# A minibinder against an archaeal thioredoxin family protein

The starting design is a 93-residue helical minibinder that lays its fifth helix across a helix and several loops of its target, a thioredoxin family protein from Candidatus Bathyarchaeota archaeon. All structures and binding outcomes here are computational estimates, and none has been measured.

Target sequence: MRKVELFVSPVCPYCPLARKLLAQYKVDNPGFEYIEVNTYTDEGIERGMSLQVMAVPCLVVDDEIKFAGWPFTADDITRVIQ

Starting binder sequence: GPKKKYAKVIKEVLKESGKSKKYAKVLREAAKYFKGVDHFRAFARAFVKNDKELNDNADKIVKELMKKYGGKDFSPADADLHARFLARQIKRQ

Here is the predicted structure of the unmutated complex.
Amino acid sequence: MRKVELFVSPVCPYCPLARKLLAQYKVDNPGFEYIEVNTYTDEGIERGMSLQVMAVPCLVVDDEIKFAGWPFTADDITRVIQ
Amino acid sequence: GPKKKYAKVIKEVLKESGKSKKYAKVLREAAKYFKGVDHFRAFARAFVKNDKELNDNADKIVKELMKKYGGKDFSPADADLHARFLARQIKRQ
């Protein structure tokens, strides 16, 4: 089962759009683990540093950055999850 | 002008949080990377509230951010992320 992390922050203007996309995508495709990573938390910033996340929103699949920044689509997510 | 709006936000945020006026300098330098006062306000509030380690190293964070990213185009959210990374790295020393 894939592990999907969406990195976000409260100052990110496109992050609400990415959050909505992933929330709907998870409803439609429930076969992966999904968490939002808030870079304003100690755990979130540590995780972002370890993965070298340099932009938000950022989609990470199985510890690999797939998209750094917006936009990306549901089709893009499908391609990187398989 | 725009500098007055940012100065007002800085005073507002420091009063709300009870944090030292020392952070005013750091926030003024960070403001240069924000194109909108609403995004800057959100950054400033998060900056002073969410990480004790950041509070002790604020001036170093701004200096490293300016050294590494100064003169480059990048979003205010990305600049904020980088500042938080640098603060965490400085704290780890």

At one end of the binding helix, Ala77 rests on target Val11 and Cys12. Binder Asp78 touches target Ala55 and hydrogen-bonds to the backbone of Val56, while binder Asp80 meets target Val11 and hydrogen-bonds to Tyr40.

In the middle, binder Leu81 and Phe85 cover a largely nonpolar patch that includes target Ile45, Met49, Val53 and Met54. Binder His82 and Arg84 hydrogen-bond to the backbones of target Met54 and Thr39, respectively. At the far end, binder Arg88 forms salt bridges with target Asp42 and Glu46, Gln89 touches target Met49, and Arg92 pairs with target Glu46.

Each mutant is made from, and compared with, the running best, initially this design.

## A46K, D51S and D80K

What happens when the binder takes A46K, D51S and D80K together?

The mutant is predicted to bind more weakly and is dropped. Binder Ala46 and Asp51 have no stable target contacts, whereas Asp80 hydrogen-bonds to target Tyr40. Lysine cannot accept such a bond, which may matter, but the new pose is uncertain and no mutation is isolated.

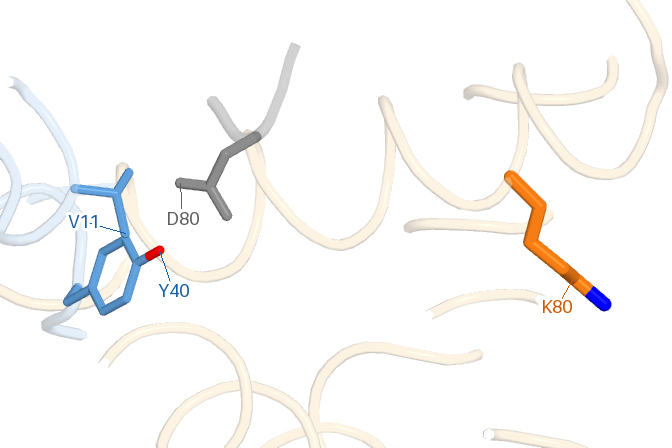
D80K overlaid on the earlier pose near target Val11 and Tyr40, with the old side chain gray, the new one orange and target residues blue. The close-ups each come from a single predicted structure, whose polar contacts are dashed; the text goes by what most predictions agree on, which may be fewer bonds.

## K72S

How does K72S, in the binder's fourth helix, fare?

It is inferior by the score, so Lys72 stays. That lysine makes no lasting contact with the target, and the mutant cannot be placed reliably, so contacts do not explain the loss.

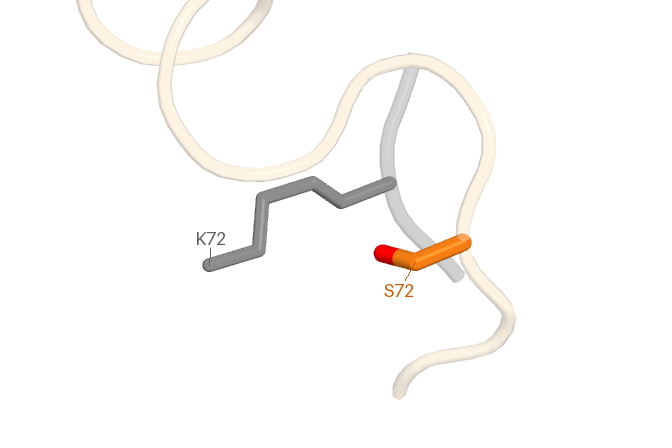
K72S, with no target residue near enough to draw.

## F85I

What does F85I do in the middle of the binding helix?

Predicted binding is about the same, and the starting design remains the running best. Isoleucine keeps the ring's contacts with target Ile45, Met49 and Met54 but not Gly48 or Val53, and binder Gln89 loses touch with target Met49. A smaller hydrophobic side chain appears sufficient here.

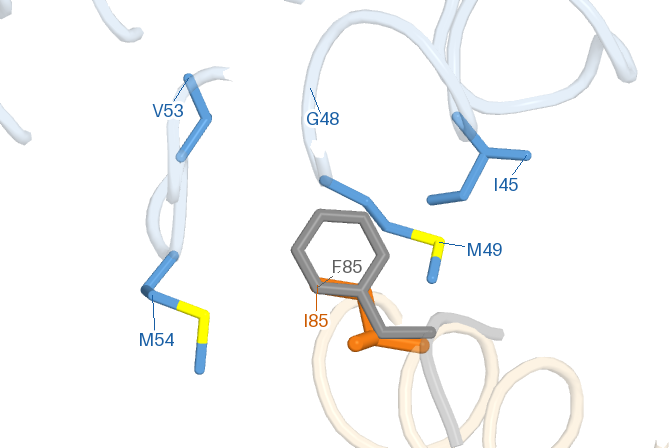
F85I beside target Ile45, Gly48, Met49, Val53 and Met54.

## D78H, R84A and F85I

What if F85I comes with D78H and R84A?

The combination is a predicted loss and is set aside. No dependable pose emerges, but the mutations replace the side chains that hydrogen-bond to the backbones of target Val56 and Thr39. Since F85I alone is neutral, suspicion falls on D78H, R84A or both.

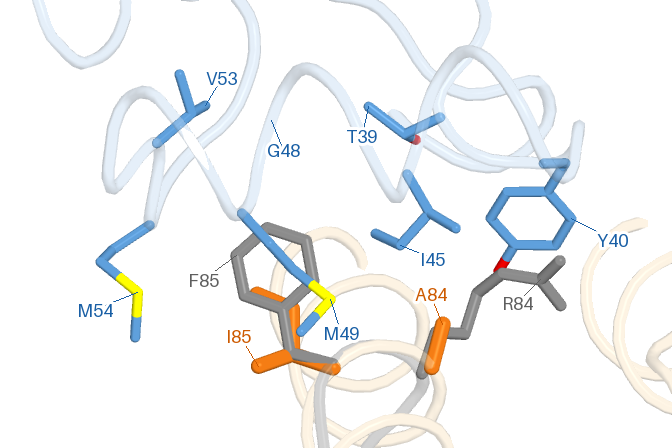
F85I and R84A near target Thr39, Tyr40, Ile45, Met49 and Met54.

## H82Y, F85G and R88K

How do H82Y, F85G and R88K affect the design?

They are predicted to diminish binding, and none is kept. Glycine removes the side chain covering target Ile45 and Met49 and tends to loosen helices. Lysine preserves the charge of binder Arg88 but may bridge target Asp42 and Glu46 less well. Without a trustworthy pose, these remain possibilities.

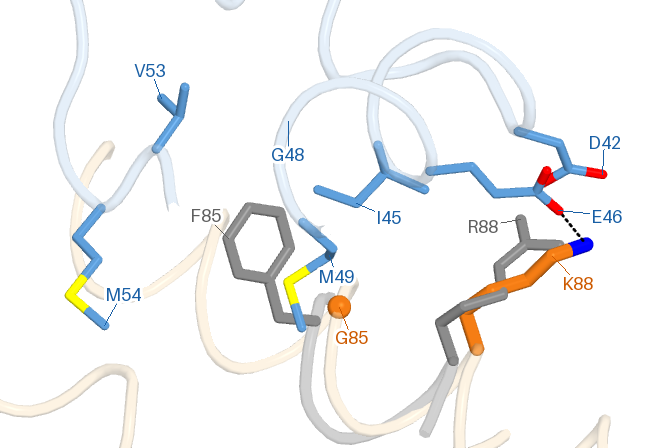
R88K and F85G near target Asp42, Ile45, Glu46, Met49 and Met54.

## N50D, A77L and L81V

What follows from N50D, A77L and L81V?

This mutant is inferior by the score and is discarded. In the running best, Asn50 only grazes target Tyr40, Ala77 sits against target Val11 and Cys12, and Leu81 reaches target Thr39 and Val53 through Ala55. Leucine might crowd position 77, or valine fall short at 81, though the mutant's placement is unresolved.

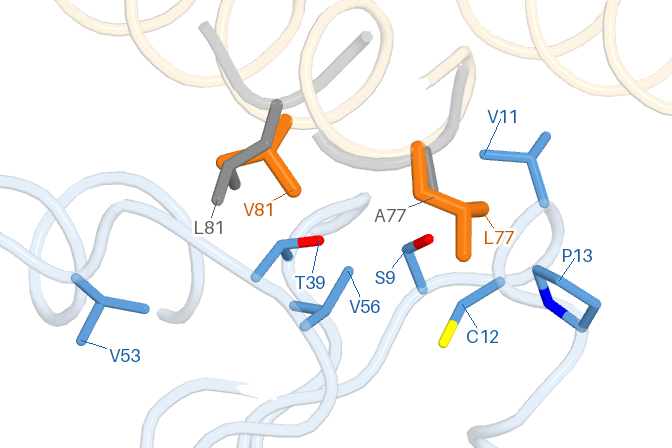
L81V and A77L overlaid on the earlier pose near target Val11, Cys12, Thr39 and Val53.

## R88F

What is the effect of placing an aromatic ring at position 88 with R88F?

Binding is predicted to weaken, so Arg88 stays. The new contacts are uncertain, but phenylalanine cannot form the arginine's salt bridges with target Asp42 and Glu46. This acidic patch probably prefers a positive partner.

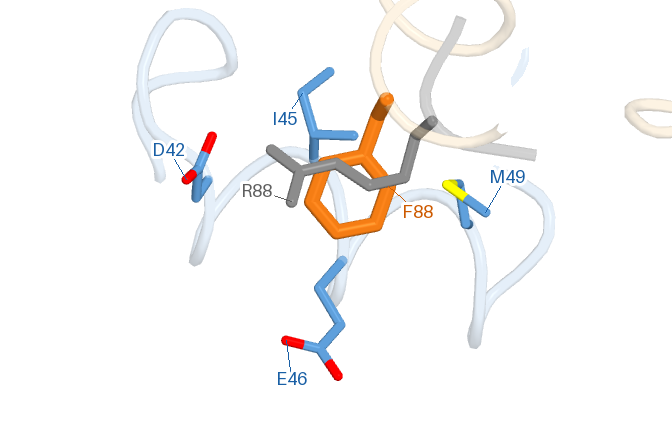
R88F beside target Asp42, Ile45, Glu46 and Met49.

## H82M

How does the design respond to H82M?

The mutant is predicted to bind more tightly and becomes the running best. Methionine gives up histidine's hydrogen bond to the backbone of target Met54 but still lies against that residue, and binder Lys68 gains a hydrogen bond to target Gln52. A flexible nonpolar side chain may suit this spot, although the new bond could also contribute.

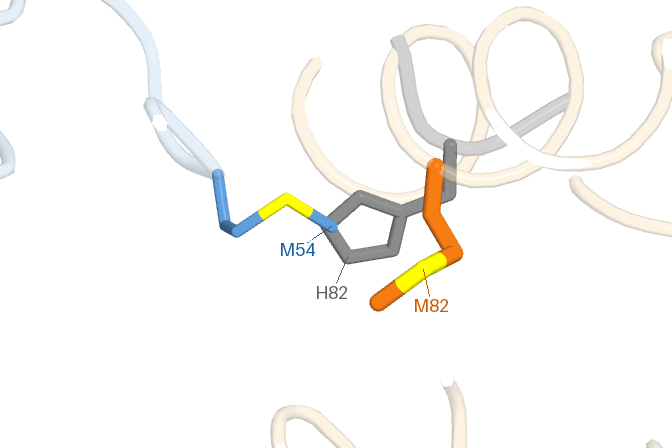
H82M beside target Met54.

## L81N, R84A and F85R

With Met82 in place, what do L81N, R84A and F85R do?

They bring a large predicted loss and are dropped. Polar and charged groups replace the binder's cover over the nonpolar patch, and alanine cannot reproduce Arg84's hydrogen bonds to target Thr39. Any of these could hurt, and the model settles on no clear arrangement.

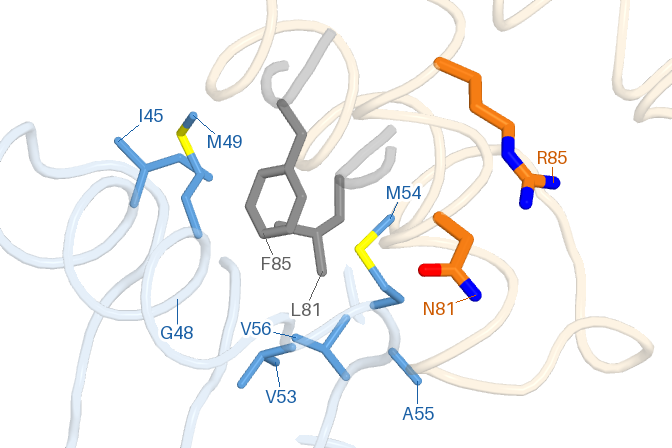
F85R and L81N overlaid on the earlier pose near target Ile45, Met49, Val53, Met54 and Ala55.

## L81P

What happens when L81P is made alone?

The mutant is far inferior by the score, and Leu81 stays. Proline lacks both a backbone hydrogen for the helix and leucine's reach toward target Thr39, Val53, Met54 and Ala55. It plausibly disrupts shape and packing alike, though no reliable pose confirms this.

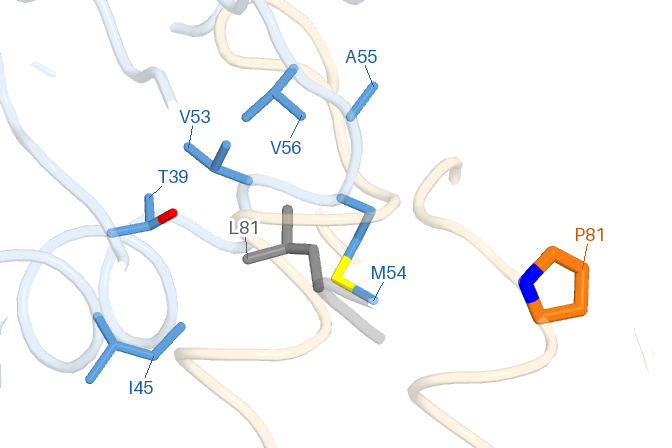
L81P overlaid on the earlier pose near target Thr39, Val53, Met54 and Ala55.

## K19L, E29R and Y33N

How do K19L in a binder loop and E29R and Y33N in the second helix fare?

Together they are predicted to diminish binding sharply and are not kept. None of the original residues steadily touches the target, and the mutant's position is unclear. Contacts offer no explanation, though an effect on the binder's own fold is conceivable.

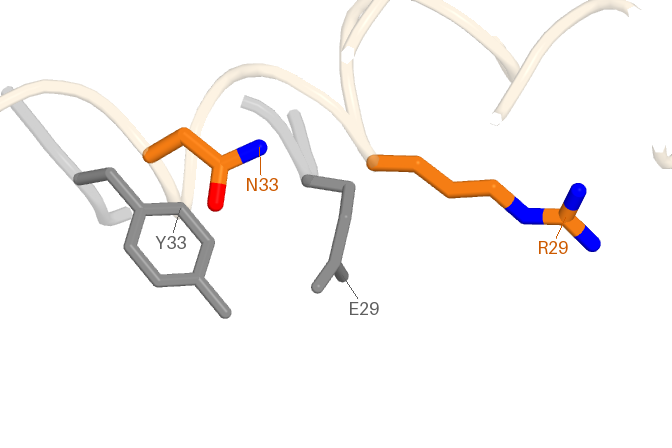
E29R and Y33N overlaid on the earlier pose, with no target residue near enough to draw.

## R84Q

What comes of exchanging arginine for a neutral amide with R84Q?

The result is a predicted loss, so Arg84 remains. Glutamine still touches target Tyr40 and Ile45 but loses the packing and hydrogen bonds with Thr39, probably because it is too short. Elsewhere, binder Arg88 gains packing against target Asp42, while Lys68 loses its bond to target Gln52.

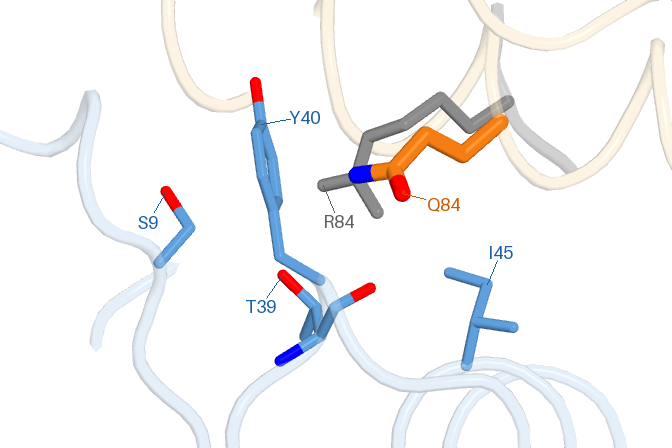
R84Q near target Ser9, Thr39, Tyr40 and Ile45.

## F40L

What does F40L do in the binder's third helix?

It is superior by the score and joins H82M in the running best. Neither phenylalanine nor leucine here holds a contact with the target, and the bond from binder Lys68 to target Gln52 disappears. The contacts leave the gain unexplained, but packing within the binder may be involved.

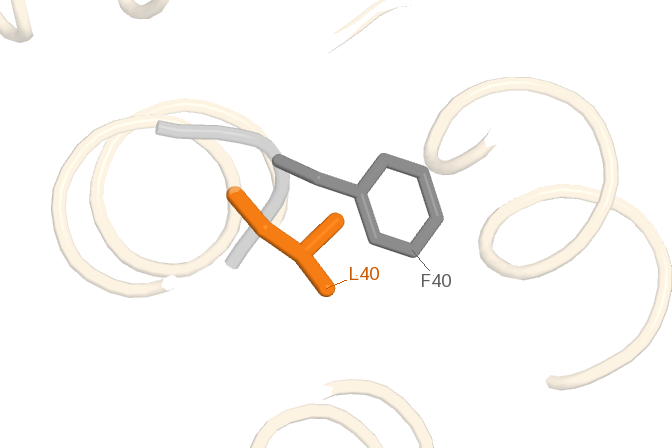
F40L, with no target residue within drawing range.

## R84Y

How does R84Y compare with the running best?

It is predicted to bind far more weakly and is discarded. The mutant cannot be positioned with confidence, but a rigid tyrosine ring seems unlikely to reproduce arginine's hydrogen bonds to target Thr39 while also fitting against Tyr40 and Ile45.

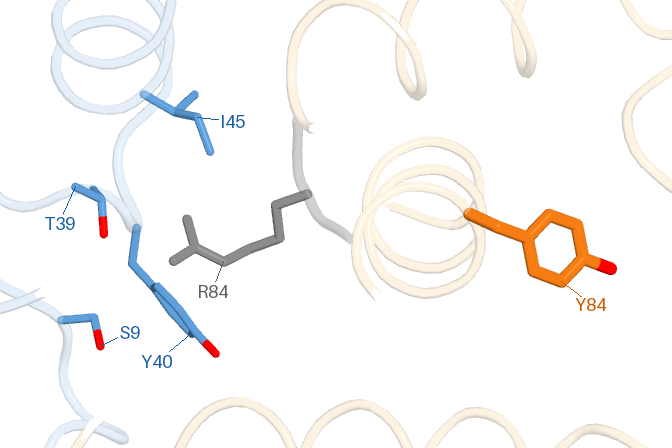
R84Y overlaid on the earlier pose near target Ser9, Thr39, Tyr40 and Ile45.

## L65M, D73I and F85I

What happens when L65M and D73I accompany F85I?

They are predicted to boost binding greatly, and all three enter the running best. Binder positions 65 and 73 have no stable target contact before or after. Ile85 keeps target Ile45 and Met49, gives up Gly48 and Val53 and picks up Met54, while binder Leu81 gains contact with target Ile45.

F85I alone is neutral in the starting design, so the gain may depend on its companions or on the mutations already carried. No single change can take the credit.

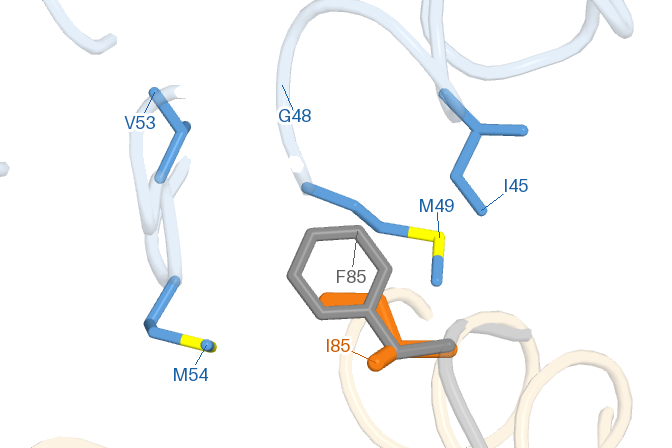
F85I among target Ile45, Gly48, Met49, Val53 and Met54.

## R84W

What does R84W do in this background?

It produces a large predicted loss, and Arg84 stays. The pose is undetermined, but as with glutamine and tyrosine, the likely cost is losing the long, charged hydrogen-bond donor that reaches target Thr39.

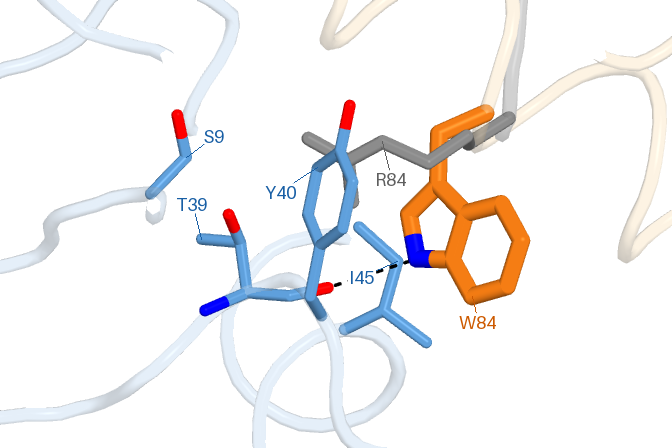
R84W near target Ser9, Thr39, Tyr40 and Ile45.

## D78F, D80E and L81T

How do D78F, D80E and L81T fare together?

The mutant is far inferior by the score and is dropped. Phenylalanine cannot make Asp78's bond to target Val56, glutamate lengthens the acid facing target Tyr40, and threonine offers less nonpolar surface to target Ile45 and Met54. With simultaneous changes and no credible pose, their effects cannot be separated.

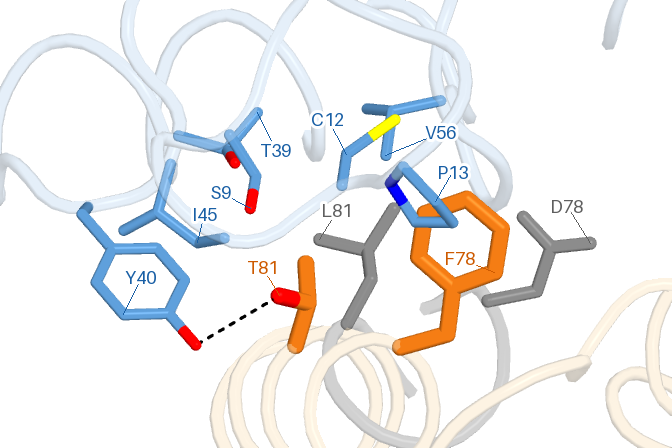
L81T and D78F near target Cys12, Pro13, Thr39, Ile45 and Val56.

## D78W

What is the effect of D78W by itself?

Much weaker binding is predicted, so Asp78 remains. Tryptophan still touches target Ala55 but loses the hydrogen bond to the backbone of Val56. This suggests that the loop needs a small acceptor and that bulk is no substitute.

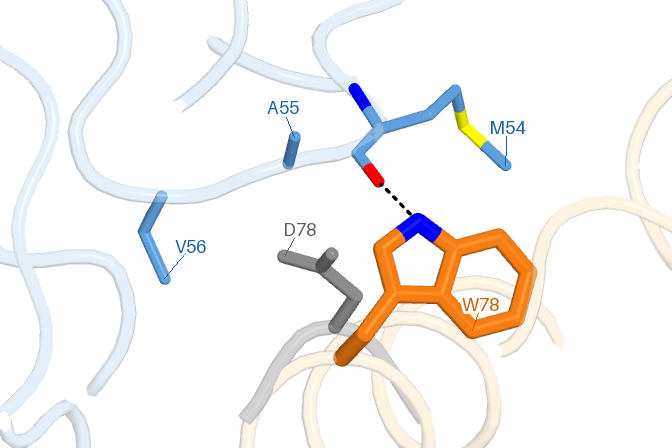
D78W beside target Met54, Ala55 and Val56.

## L81A

What happens when L81A shortens the side chain to a methyl group?

The predicted loss is large, and Leu81 is retained. Alanine touches only target Val56, in place of Thr39, Ile45, Met54 and Ala55. Binder Arg84 also loses packing and a hydrogen bond with target Thr39. Because alanine suits helices, missing packing is a likelier cause than a broken helix.

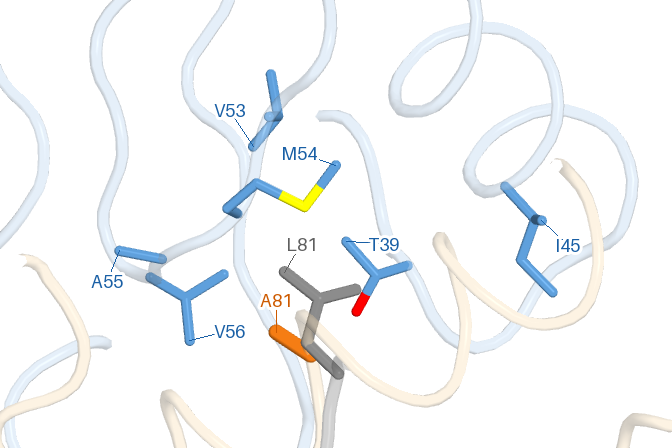
L81A near target Thr39, Ile45, Met54, Ala55 and Val56.

## The final design

The overall best carries F40L, L65M, D73I, H82M and F85I and is predicted to bind far more tightly than the starting design.

Final binder sequence: GPKKKYAKVIKEVLKESGKSKKYAKVLREAAKYFKGVDHLRAFARAFVKNDKELNDNADKIVKEMMKKYGGKIFSPADADLMARILARQIKRQ

Its interface is modelled with confidence and still centres on the fifth helix. Binder Tyr69, from the fourth helix, now rests on target Met54, while binder Met82 is no longer among the steady contacts.

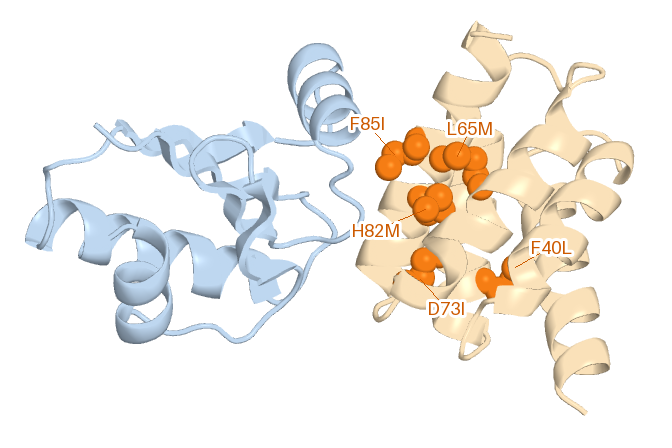
The final complex, with the target pale blue, the binder pale orange and side chains that differ from the start as orange spheres.

## What this target wants from a binder

The predictions favor a helix with a nonpolar centre and well-placed polar groups around it. The centre calls for leucine at binder position 81 and a hydrophobic residue, isoleucine or phenylalanine, at 85, together covering target Ile45, Met49 and Met54. Methionine is preferred over histidine at 82.

Around that centre, single mutations support a small acceptor, Asp78, for the backbone of target Val56, a long donor, Arg84, for target Thr39, and a positive charge, Arg88, for target Asp42 and Glu46. Binder Ala77 and Asp80 are changed only in combinations, and Gln89 and Arg92 never, so their importance is less certain.

The predictions disfavor alanine or proline at 81, aromatic rings at 78, 84 or 88, and glutamine at 84. Combinations that make the centre polar also fare poorly. Positions away from the target should not be assumed harmless, since mutations there accompany both predicted gains and predicted losses.